The surface that this nanobody covered on O-acetyl-ADP-ribose deacetylase consisted mostly of loops: a run of glycines, flanked by a helix bearing a tryptophan and by a hydrophobic isoleucine and phenylalanine pair. All structures and binding effects described here were computed, not measured.

Target sequence: MNSILVEKKFQSGQSLQIAQGDIAAEEVDAIVNAANEYLAHGGGVAWAISNRGGPKIQEESDAWVREHGPVSHAHPAWTSGGLLPAKFVIHAVGPVWGDGGEDKKLSDAVTGSLRVADELKCETVSMPAISTGIFGFPRERAAGIIFKAVAAYFKKNANSGLKQVRVVLFDQATVDAFLNEWRK

Starting nanobody: DVQLVESGGGLVQPGGSLRLSCAASGFPLRNSEVSWFRQAPGKEREFIGAIEAVRDSTYYADSEKGRFTISRDNSKNTLYLQMNSLRPEDTAVYYCAAGIGVPRRGTRFYEWWGQGTLVTVSS

Computed backbone of the complex, before any changes:
């Protein structure tokens, strides 16, 4: 279903892949949602995930925010996968382009997502091009930050149980931008 | 599928009032950032105001100066715009829009748009 386009392995053994397709169809331990801070899944990939995963996604998201307050960039929330093939959804809040500090905020969201995946004992995680849709983060710049954050995570966390990180991209323009950055 | 349909436009005299409705289907309106925009002939779409997802906080463009009020009825999945003290320069096509949950004024933040409803303020 989703097409794997490229893959590399880190010295520590984990793989990083780029795929084209539908993140909500991923058969992995966790998928990352490009969420807003209130976990109101009303548009973009967040709506696609919530709609396909059934009402449990939004219900658990509402409960999370009620208990913990708004989600920060560095500390994603998580819910069950509901009706999705994935066991969990990690709700990461990337920056809105123009708000300042965007590079660090995006890096924190990626790092935080991998940390939550490890805490949930995930081996496989798939994520979108966080912030590159409506939030407006330039695609090639986002790709560079995401790739660096994944690499840095595994360098710093030798005991990580993660074996595979996949970036799942929907539209061809985003695929082209990520592949261009990949080749550098 | 997702649809937004505006209604309530028409001809109104200067100083009058008008209430616009935006009926949403295919998604729960309460989970979206929902806003009103308008477009006068020959001009760009102009942000009027929005109601935030979940929190129901409203915010408005400075130019309307308290003449317009946005509200939402979640039981009817409908957004409203109450416009008071209307002026000829308020003549425009009025659009509702829904987007992914950040309080922003730019059109690029809104994924779904209605067809618009014409408001004409004239004697």
């Amino acid at each position: 279903m989703n097409s794997i386009l490229v893959e590399k392995k880190f010295q520590s053994g984990q793989s990083l892949q780029i795929a084209q397709g539908d993140i909500a169809a991923e058969e992995v331990d966790a998928i990352v949602n490009a969420a807003n801070e209130y976990l109101a899944h009303g548009g973009g990939v967040a709506w696609a995930i919530s709609n396909r995963g059934g009402p449990k996604i939004q219900e658990e998201s509402d409960a999370w925010v009620r208990e913990h307050g708004p989600v920060s960039h560095a500390h994603p929330a998580w819910t069950s996968g509901g009706l999705l093939p994935a066991k969990f959804v990690i709700h990461a809040v990337g920056p809105v382009w123009g708000d300042g500090g965007e590079d660090k905020k995006l890096s924190d969201a990626v790092t935080g997502s991998l940390r939550v995946a490890d805490e949930l004992k995930c081996e496989t995680v798939s994520m979108p091009a966080i912030s590159t849709g409506i939030f407006g983060f330039p695609r090639e710049r986002a790709a560079g930050i995401i790739f660096k954050a994944v690499a840095a995570y595994f360098k710093k966390n030798a005991n990580s149980g993660l074996k595979q990180v996949r970036v799942v991209l929907f539209d061809q323009a985003t695929v082209d931008a990520f592949l261009n950055e990949w080749r550098k | 599928d997702v649809q937004l349909v505006e209604s309530g436009g028409g001809l109104v005299q200067p100083g009058g009032s008008l209430r616009l409705s935006c009926a949403a289907s295919g998604f729960p309106l309460r989970n979206s950032e929902v806003s009103w925009f308008r477009q006068a002939p020959g001009k760009e779409r102009e942000f009027i105001g929005a109601i935030e997802a979940v929190r129901d906080s409203t915010y408005y463009a400075d130019s309307e100066k308290g003449r317009f009020t946005i509200s939402r009825d979640n039981s009817k999945n409908t957004l409203y715009l109450q416009m008071n003290s209307l002026r000829p320069e308020d003549t425009a096509v009025y659009y509702c829009a829904a987007g992914i949950g950040v309080p922003r004024r730019g059109t690029r933040f809104y994924e779904w748009w209605g067809q618009g409803t014409l408001v004409t303020v004239s004697s």

Numbering is sequential along each chain and follows no antibody scheme. At the start, the binder's CDR1 lay against target Gly42 and Trp47, and CDR2 against target Tyr38 and Ala40. CDR3 stretched from the target's Trp47 and glycine loop (Gly42 to Gly44) to its Ile134, Phe135, Val96 and Asp99. Each mutant was made from, and compared with, the best design so far, called the reference.

## Mutant 1: I100L

I100L moved the branch point of CDR3's Ile100, which rested on target Gly43, Ile134 and Phe135. Relative to the reference, predicted binding deteriorated. No reliable pose emerged to explain why, although the equal size of the two residues suggested that shape mattered.

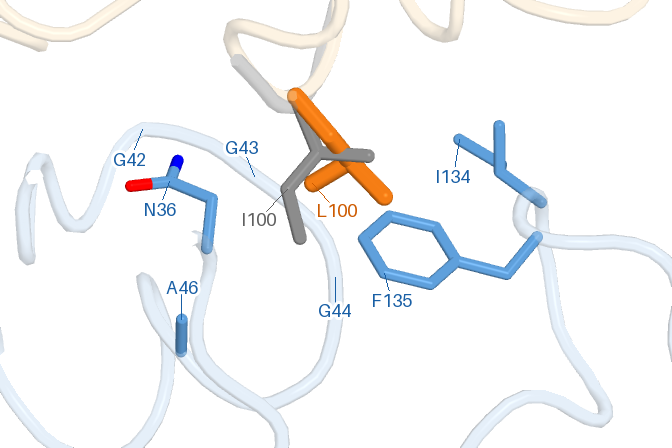
I100L, with the old side chain in gray, the new one in orange, and target residues including Gly43, Ile134 and Phe135 in blue. The close-ups each come from a single predicted structure, whose polar contacts are dashed; the text follows the consensus of the predictions, so the two can differ.

## Mutant 2: F27M

F27M replaced a CDR1 ring that lay against target Trp47. Once it was in the sequence, predicted affinity was higher, and this mutant became the reference. Met27 kept that contact and also reached target Gly42, while binder Arg108 gained a hydrogen bond to the backbone of target Ile134. A flexible chain may have fitted beside the tryptophan more easily.

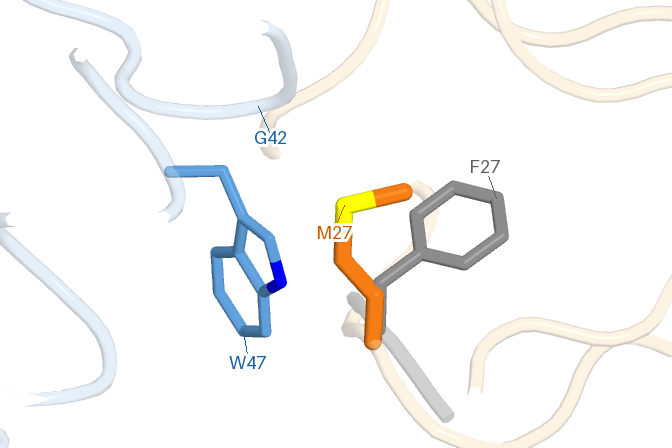
F27M beside target Gly42 and Trp47.

## Mutant 3: N31Y

N31Y enlarged CDR1's Asn31, which touched target Gln58 and shared a backbone hydrogen bond with target Gly42. Placed in the reference, it shifted modelled binding favorably and was carried forward. Tyr31 kept both interactions, added packing against target Ala40 and Asp62, and hydrogen-bonded to that aspartate, so its longer reach probably helped. The hydrogen bond to target Asn36 passed from the backbone of binder Ile100 to that of Gly101.

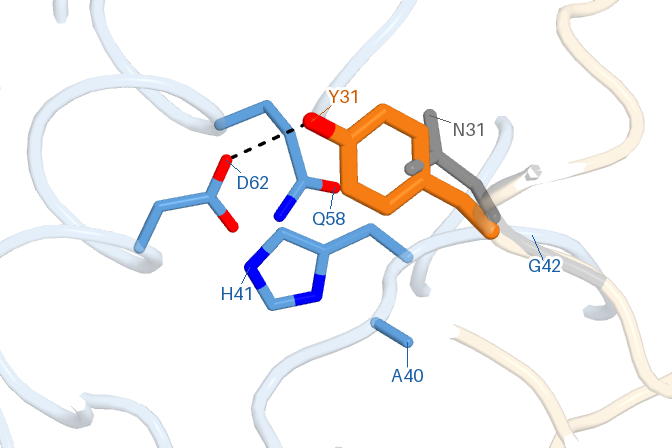
N31Y with target Ala40, Gly42, Gln58 and Asp62.

## Mutant 4: V102W

V102W put a large ring in CDR3 where valine met target Phe135. According to the prediction, it made the binder far worse at holding the target. Trp102 lay against target Val96 instead, and binder Gly101 lost its bond to target Asn36, suggesting that the bulk had displaced the loop.

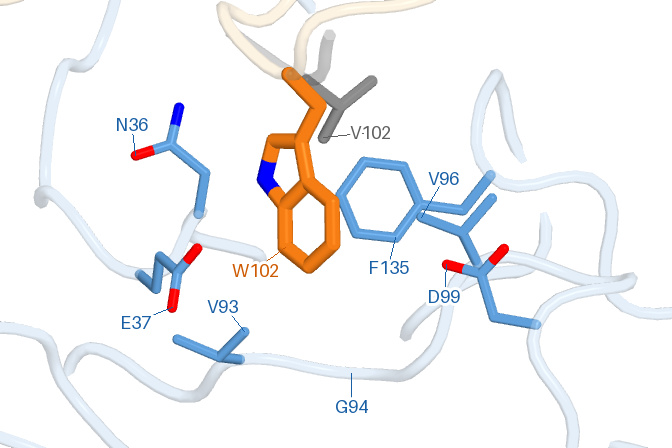
V102W among target Asn36, Val96, Asp99 and Phe135.

## Mutant 5: M27H/P28Y

M27H/P28Y changed CDR1 neighbors that both touched target Trp47, with Met27 also meeting target Gly42. The computed direction of binding was steeply downward. His27 kept the packing and hydrogen-bonded to the backbone of target Gly42, but Tyr28 found no lasting contact, and binder Gly101 lost its bond to target Asn36. Losing proline's packing and rigidity was a plausible cause, though neither mutation was tested alone.

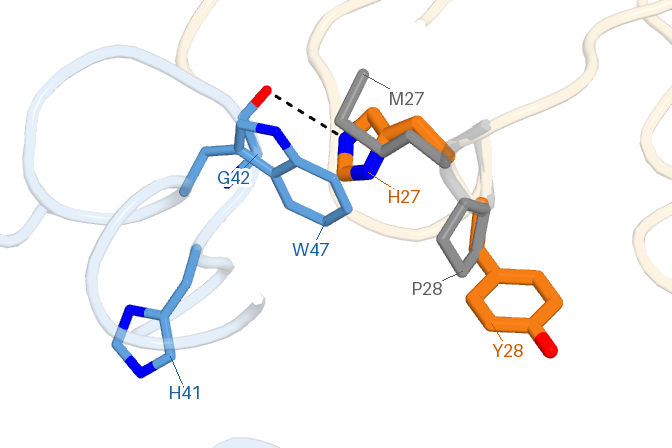
M27H/P28Y near target His41, Gly42 and Trp47.

## Mutant 6: V54R/W112Y

V54R/W112Y altered CDR2's Val54, which grazed target Ala40, and CDR3's Trp112, which covered target Gly42, Gly43 and Trp47. Against the reference, predicted binding deteriorated sharply. Arg54 formed a salt bridge with target Asp62, but binder Tyr31 lost its packing there, and Tyr112 only skimmed the glycine loop and target Trp47. Lost packing may have outweighed the new charge pair, with either mutation potentially responsible.

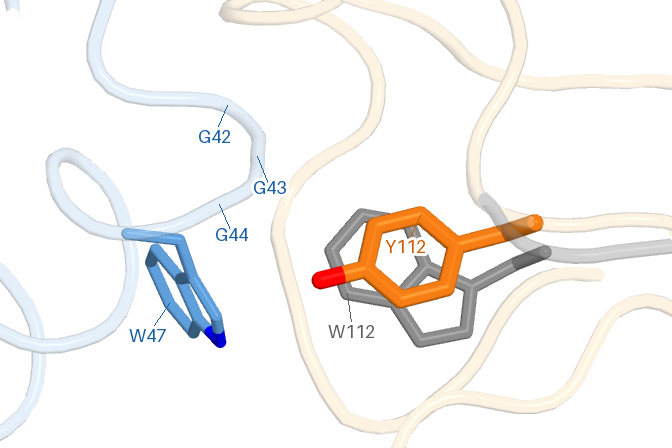
W112Y with target Gly42, Gly43, Gly44 and Trp47.

## Mutant 7: Y31T

Y31T shortened the CDR1 residue that spanned target Ala40, Gln58 and Asp62. With it in the sequence, expected affinity was much lower. Thr31 retained the other contacts, including the backbone bond to target Gly42, but neither touched nor hydrogen-bonded to Asp62. It was probably too short.

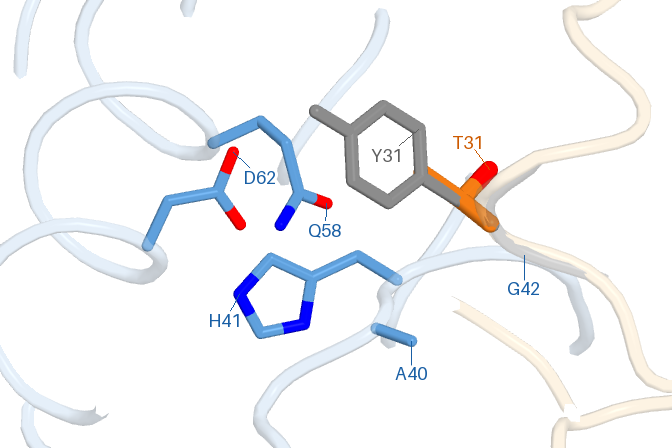
Y31T facing target Ala40, Gly42, Gln58 and Asp62.

## Mutant 8: I100F/E111N

I100F/E111N changed two CDR3 residues: Ile100 sat on target Ile134 and Phe135, while Glu111 touched target Ile134 and hydrogen-bonded to the backbone of target Gly44. In the reference, the pair shifted predicted binding very unfavorably. The binder could not be placed with confidence, leaving the cause and each mutation's share unknown.

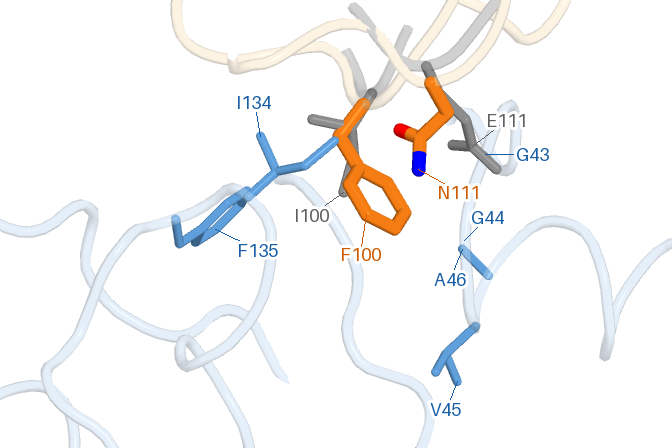
I100F/E111N with target Gly43, Gly44, Ile134 and Phe135.

## Mutant 9: E111Y

E111Y removed the CDR3 glutamate that bonded to target Gly44 and leaned on target Ile134. The prediction made this binder worse at holding the target. Tyr111 packed against target Gly43, Gly44 and Ile134 without the hydrogen bond, and binder Tyr31 and Val102 lost packing on target Asp62 and Phe135, respectively. A carboxylate probably suited the exposed backbone better than a ring did.

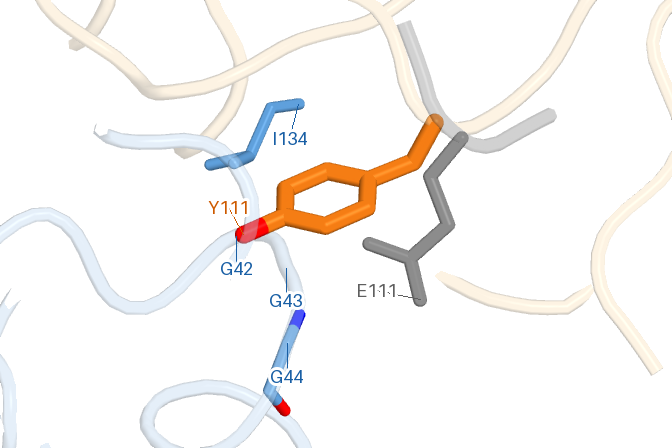
E111Y against target Gly43, Gly44 and Ile134.

## Mutant 10: Y31D/I100V

Y31D/I100V shrank both binder Tyr31, which touched target Ala40, Gln58 and Asp62, and binder Ile100, which touched target Ile134 and Phe135. Modelled binding moved sharply downward. No dependable pose resulted, so repulsion from target Asp62 and reduced hydrophobic contact remained conjectures.

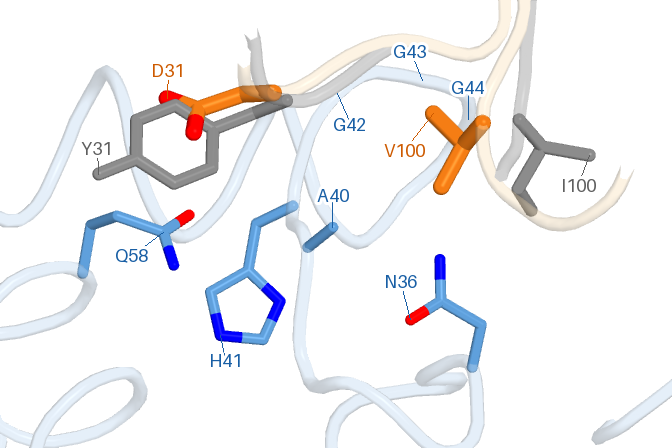
Y31D/I100V laid onto the earlier design's pose, with target Asn36, Ala40, Gly42, Gly43 and Gln58.

## Mutant 11: I100F/F109M

I100F/F109M changed CDR3's Ile100, which lay on target Ile134 and Phe135, and its Phe109, which lay on target Val96 and Ile134. Predicted binding improved, and this mutant became the reference. Phe100 kept the old contacts and extended to target Ala35, Asn36, Gly43 and Ala46, whereas Met109 only brushed target Ile134.

Binder Ser32, Pro103 and Arg105 gained packing on target Gly42, Tyr38 and Val96, respectively. Binder Arg104 lost its salt bridge to target Asp99, and binder Arg108 its bond to target Ile134. The ring plausibly filled the space between the target's loops more completely, but I100F was never tried alone and had fared very differently alongside E111N.

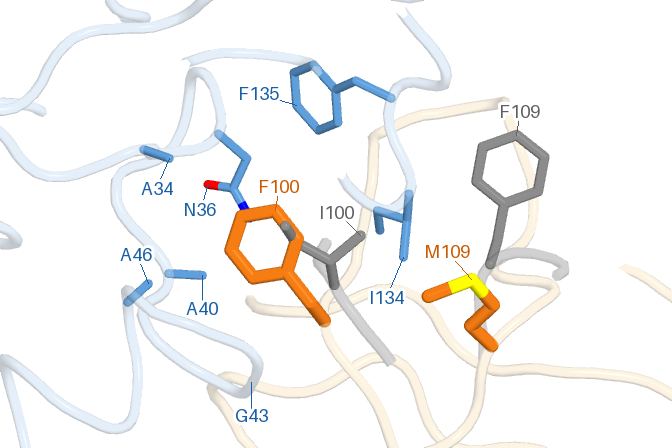
I100F/F109M with target Asn36, Gly43, Ala46, Ile134 and Phe135.

## Mutant 12: Y31I/R104G

Y31I/R104G replaced the CDR1 tyrosine bonded to target Asp62 and a CDR3 arginine that now just grazed target Glu37. Once both were in the sequence, computed affinity was far lower. There was no trustworthy pose to interpret. Losing the tyrosine fitted the Y31T result, though glycine might also have loosened CDR3.

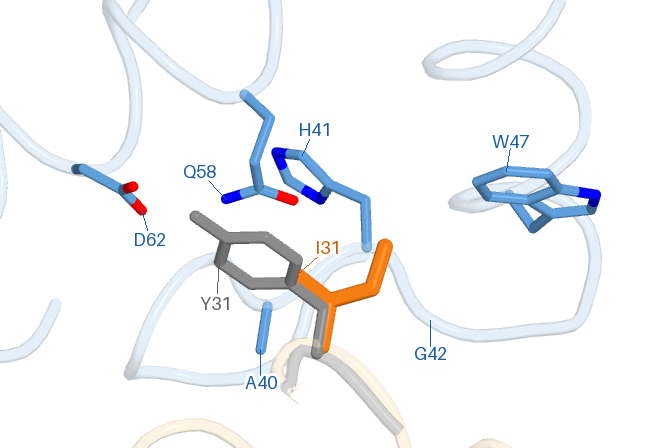
Y31I laid onto the earlier design's pose, with target Ala40, Trp47, Gln58 and Asp62.

## Mutant 13: Y31F

Y31F removed only the hydroxyl from binder Tyr31, which touched target Ala40 and Gln58 and hydrogen-bonded to target Asp62. Placed in the reference, it shifted predicted binding unfavorably. Phe31 held on to target Gly42 and Gln58 but lost Ala40 and Asp62. Binder Phe100 and Val102 gained contacts with target Gly42 and Val96, respectively, apparently too little to replace a hydroxyl that anchored the ring.

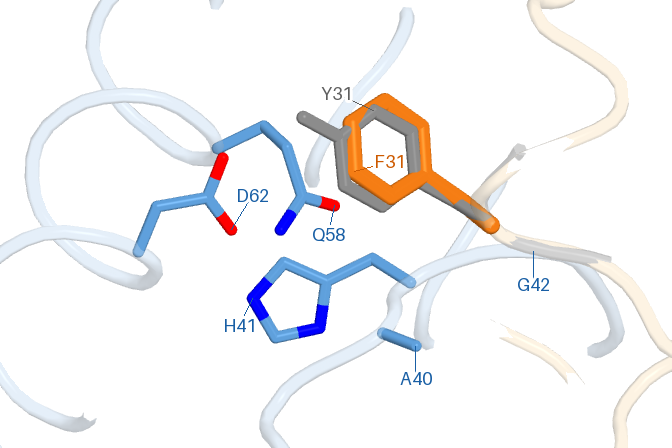
Y31F beside target Ala40, Gly42, Gln58 and Asp62.

## Mutant 14: F100T

F100T put a small polar residue in place of the CDR3 ring lodged among target Ala35, Asn36, Gly43, Ala46, Ile134 and Phe135. According to the prediction, the binder became much worse at holding the target. Thr100 packed only against target Ile134 and Phe135, and took over binder Gly101's backbone bond to target Asn36. Binder Ser32 and Pro103 lost packing, although binder Arg104 regained its salt bridge. Threonine probably left the space underfilled.

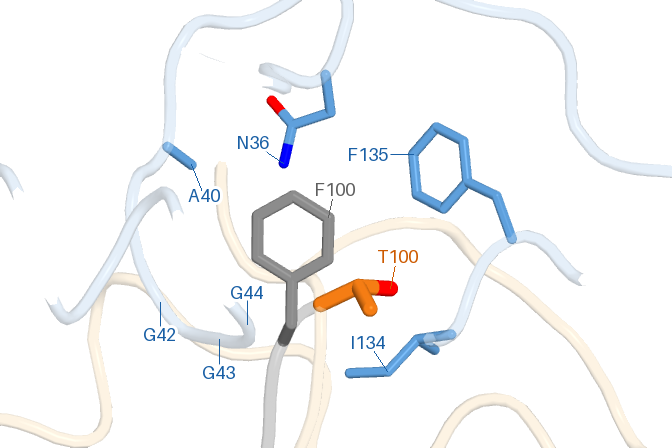
F100T among target Asn36, Gly43, Ile134 and Phe135.

## Mutant 15: Y31A

Y31A cut the CDR1 side chain that reached target Ala40, Gln58 and Asp62 back to a methyl group. The predicted direction of binding was steeply downward. No convincing pose was obtained, but a larger loss than with Y31F suggested that the ring contributed as well as the hydroxyl.

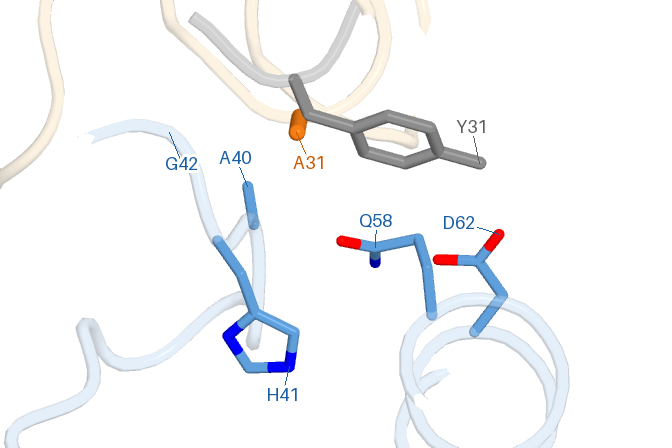
Y31A with target Ala40, Gly42, Gln58 and Asp62.

## Mutant 16: G99N

G99N added a side chain to CDR3's Gly99, which lightly touched target Gly42. Relative to the reference, modelled binding deteriorated greatly. Asn99 only brushed target Gly42, Gly43 and Ile134, while binder Val102 and Thr107 gained packing, so the contacts did not explain the loss. The loop may have needed glycine's small size or backbone freedom.

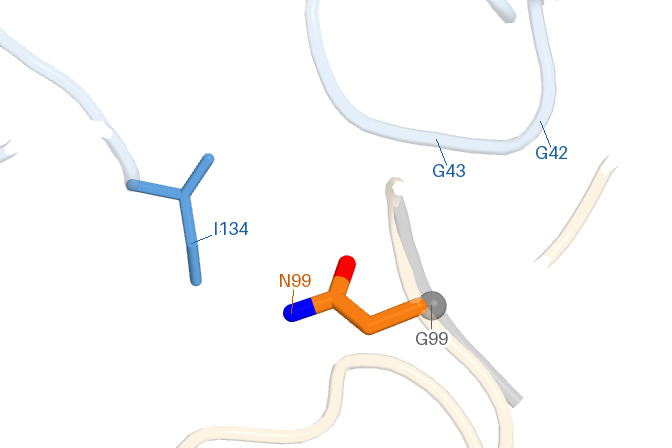
G99N near target Gly42, Gly43 and Ile134.

## Mutant 17: P103R/M109I

P103R/M109I changed CDR3's Pro103, which rested on target Glu37 and Tyr38, and its Met109, which scarcely met target Ile134. With both in the sequence, expected affinity was lower. Arg103 merely grazed target Val96, and Ile109 made no stable contact. Binder Phe100 and Trp112 gained packing while binder Ser32 and Arg105 lost it. Removing proline may have reshaped the loop, but the two effects could not be separated.

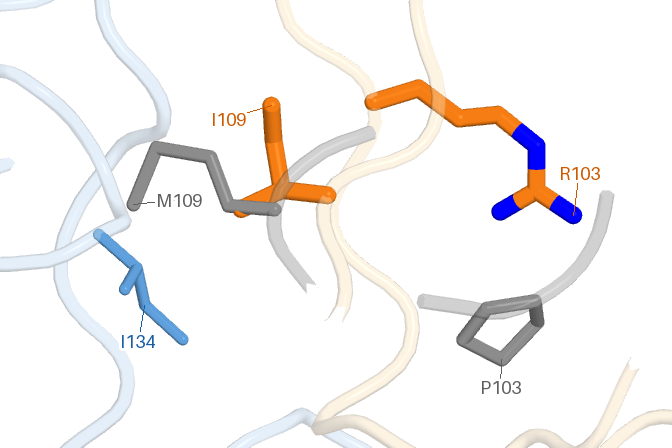
P103R/M109I, with the old binder laid onto the new pose, near target Ile134.

## The resulting design

The best design overall was mutant 11, carrying F27M/N31Y/I100F/F109M. It was predicted to bind far better than the start, with a confidently modelled interface.

Final nanobody: DVQLVESGGGLVQPGGSLRLSCAASGMPLRYSEVSWFRQAPGKEREFIGAIEAVRDSTYYADSEKGRFTISRDNSKNTLYLQMNSLRPEDTAVYYCAAGFGVPRRGTRMYEWWGQGTLVTVSS

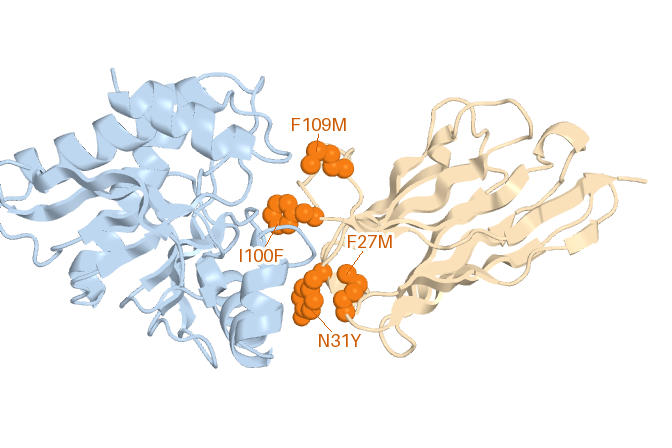
The whole final complex, with the target in pale blue, the binder in pale orange, and side chains that differ from the start as orange spheres.

## What the predictions favored

The predictions favored aromatic residues at binder positions 31 and 100. Tyrosine suited position 31, where it packed against target Ala40 and Gln58 and hydrogen-bonded to target Asp62. Phenylalanine at 100, introduced together with Met109, spanned the gap from the target's glycine loop to its Ile134 and Phe135.

Around these, the favored binder covered target Trp47 with the hydrophobic Met27, Pro28 and Trp112, and met the glycine loop's backbone with hydrogen bonds from Tyr31, Ser32 and Glu111. Its CDR3 kept glycine at 99, a compact valine at 102 and proline at 103.

The predictions argued against small residues at binder positions 31 and 100, added bulk at 99 or 102, and giving up the hydrogen bond at 111. Replacing binder Pro28, Pro103 or Trp112 also looked risky, though that evidence came only from paired mutations. Salt bridges gained with target Asp62 or Asp99 did not rescue mutants that lost packing, so close fit around the glycine loop appeared to matter more than added charge pairs.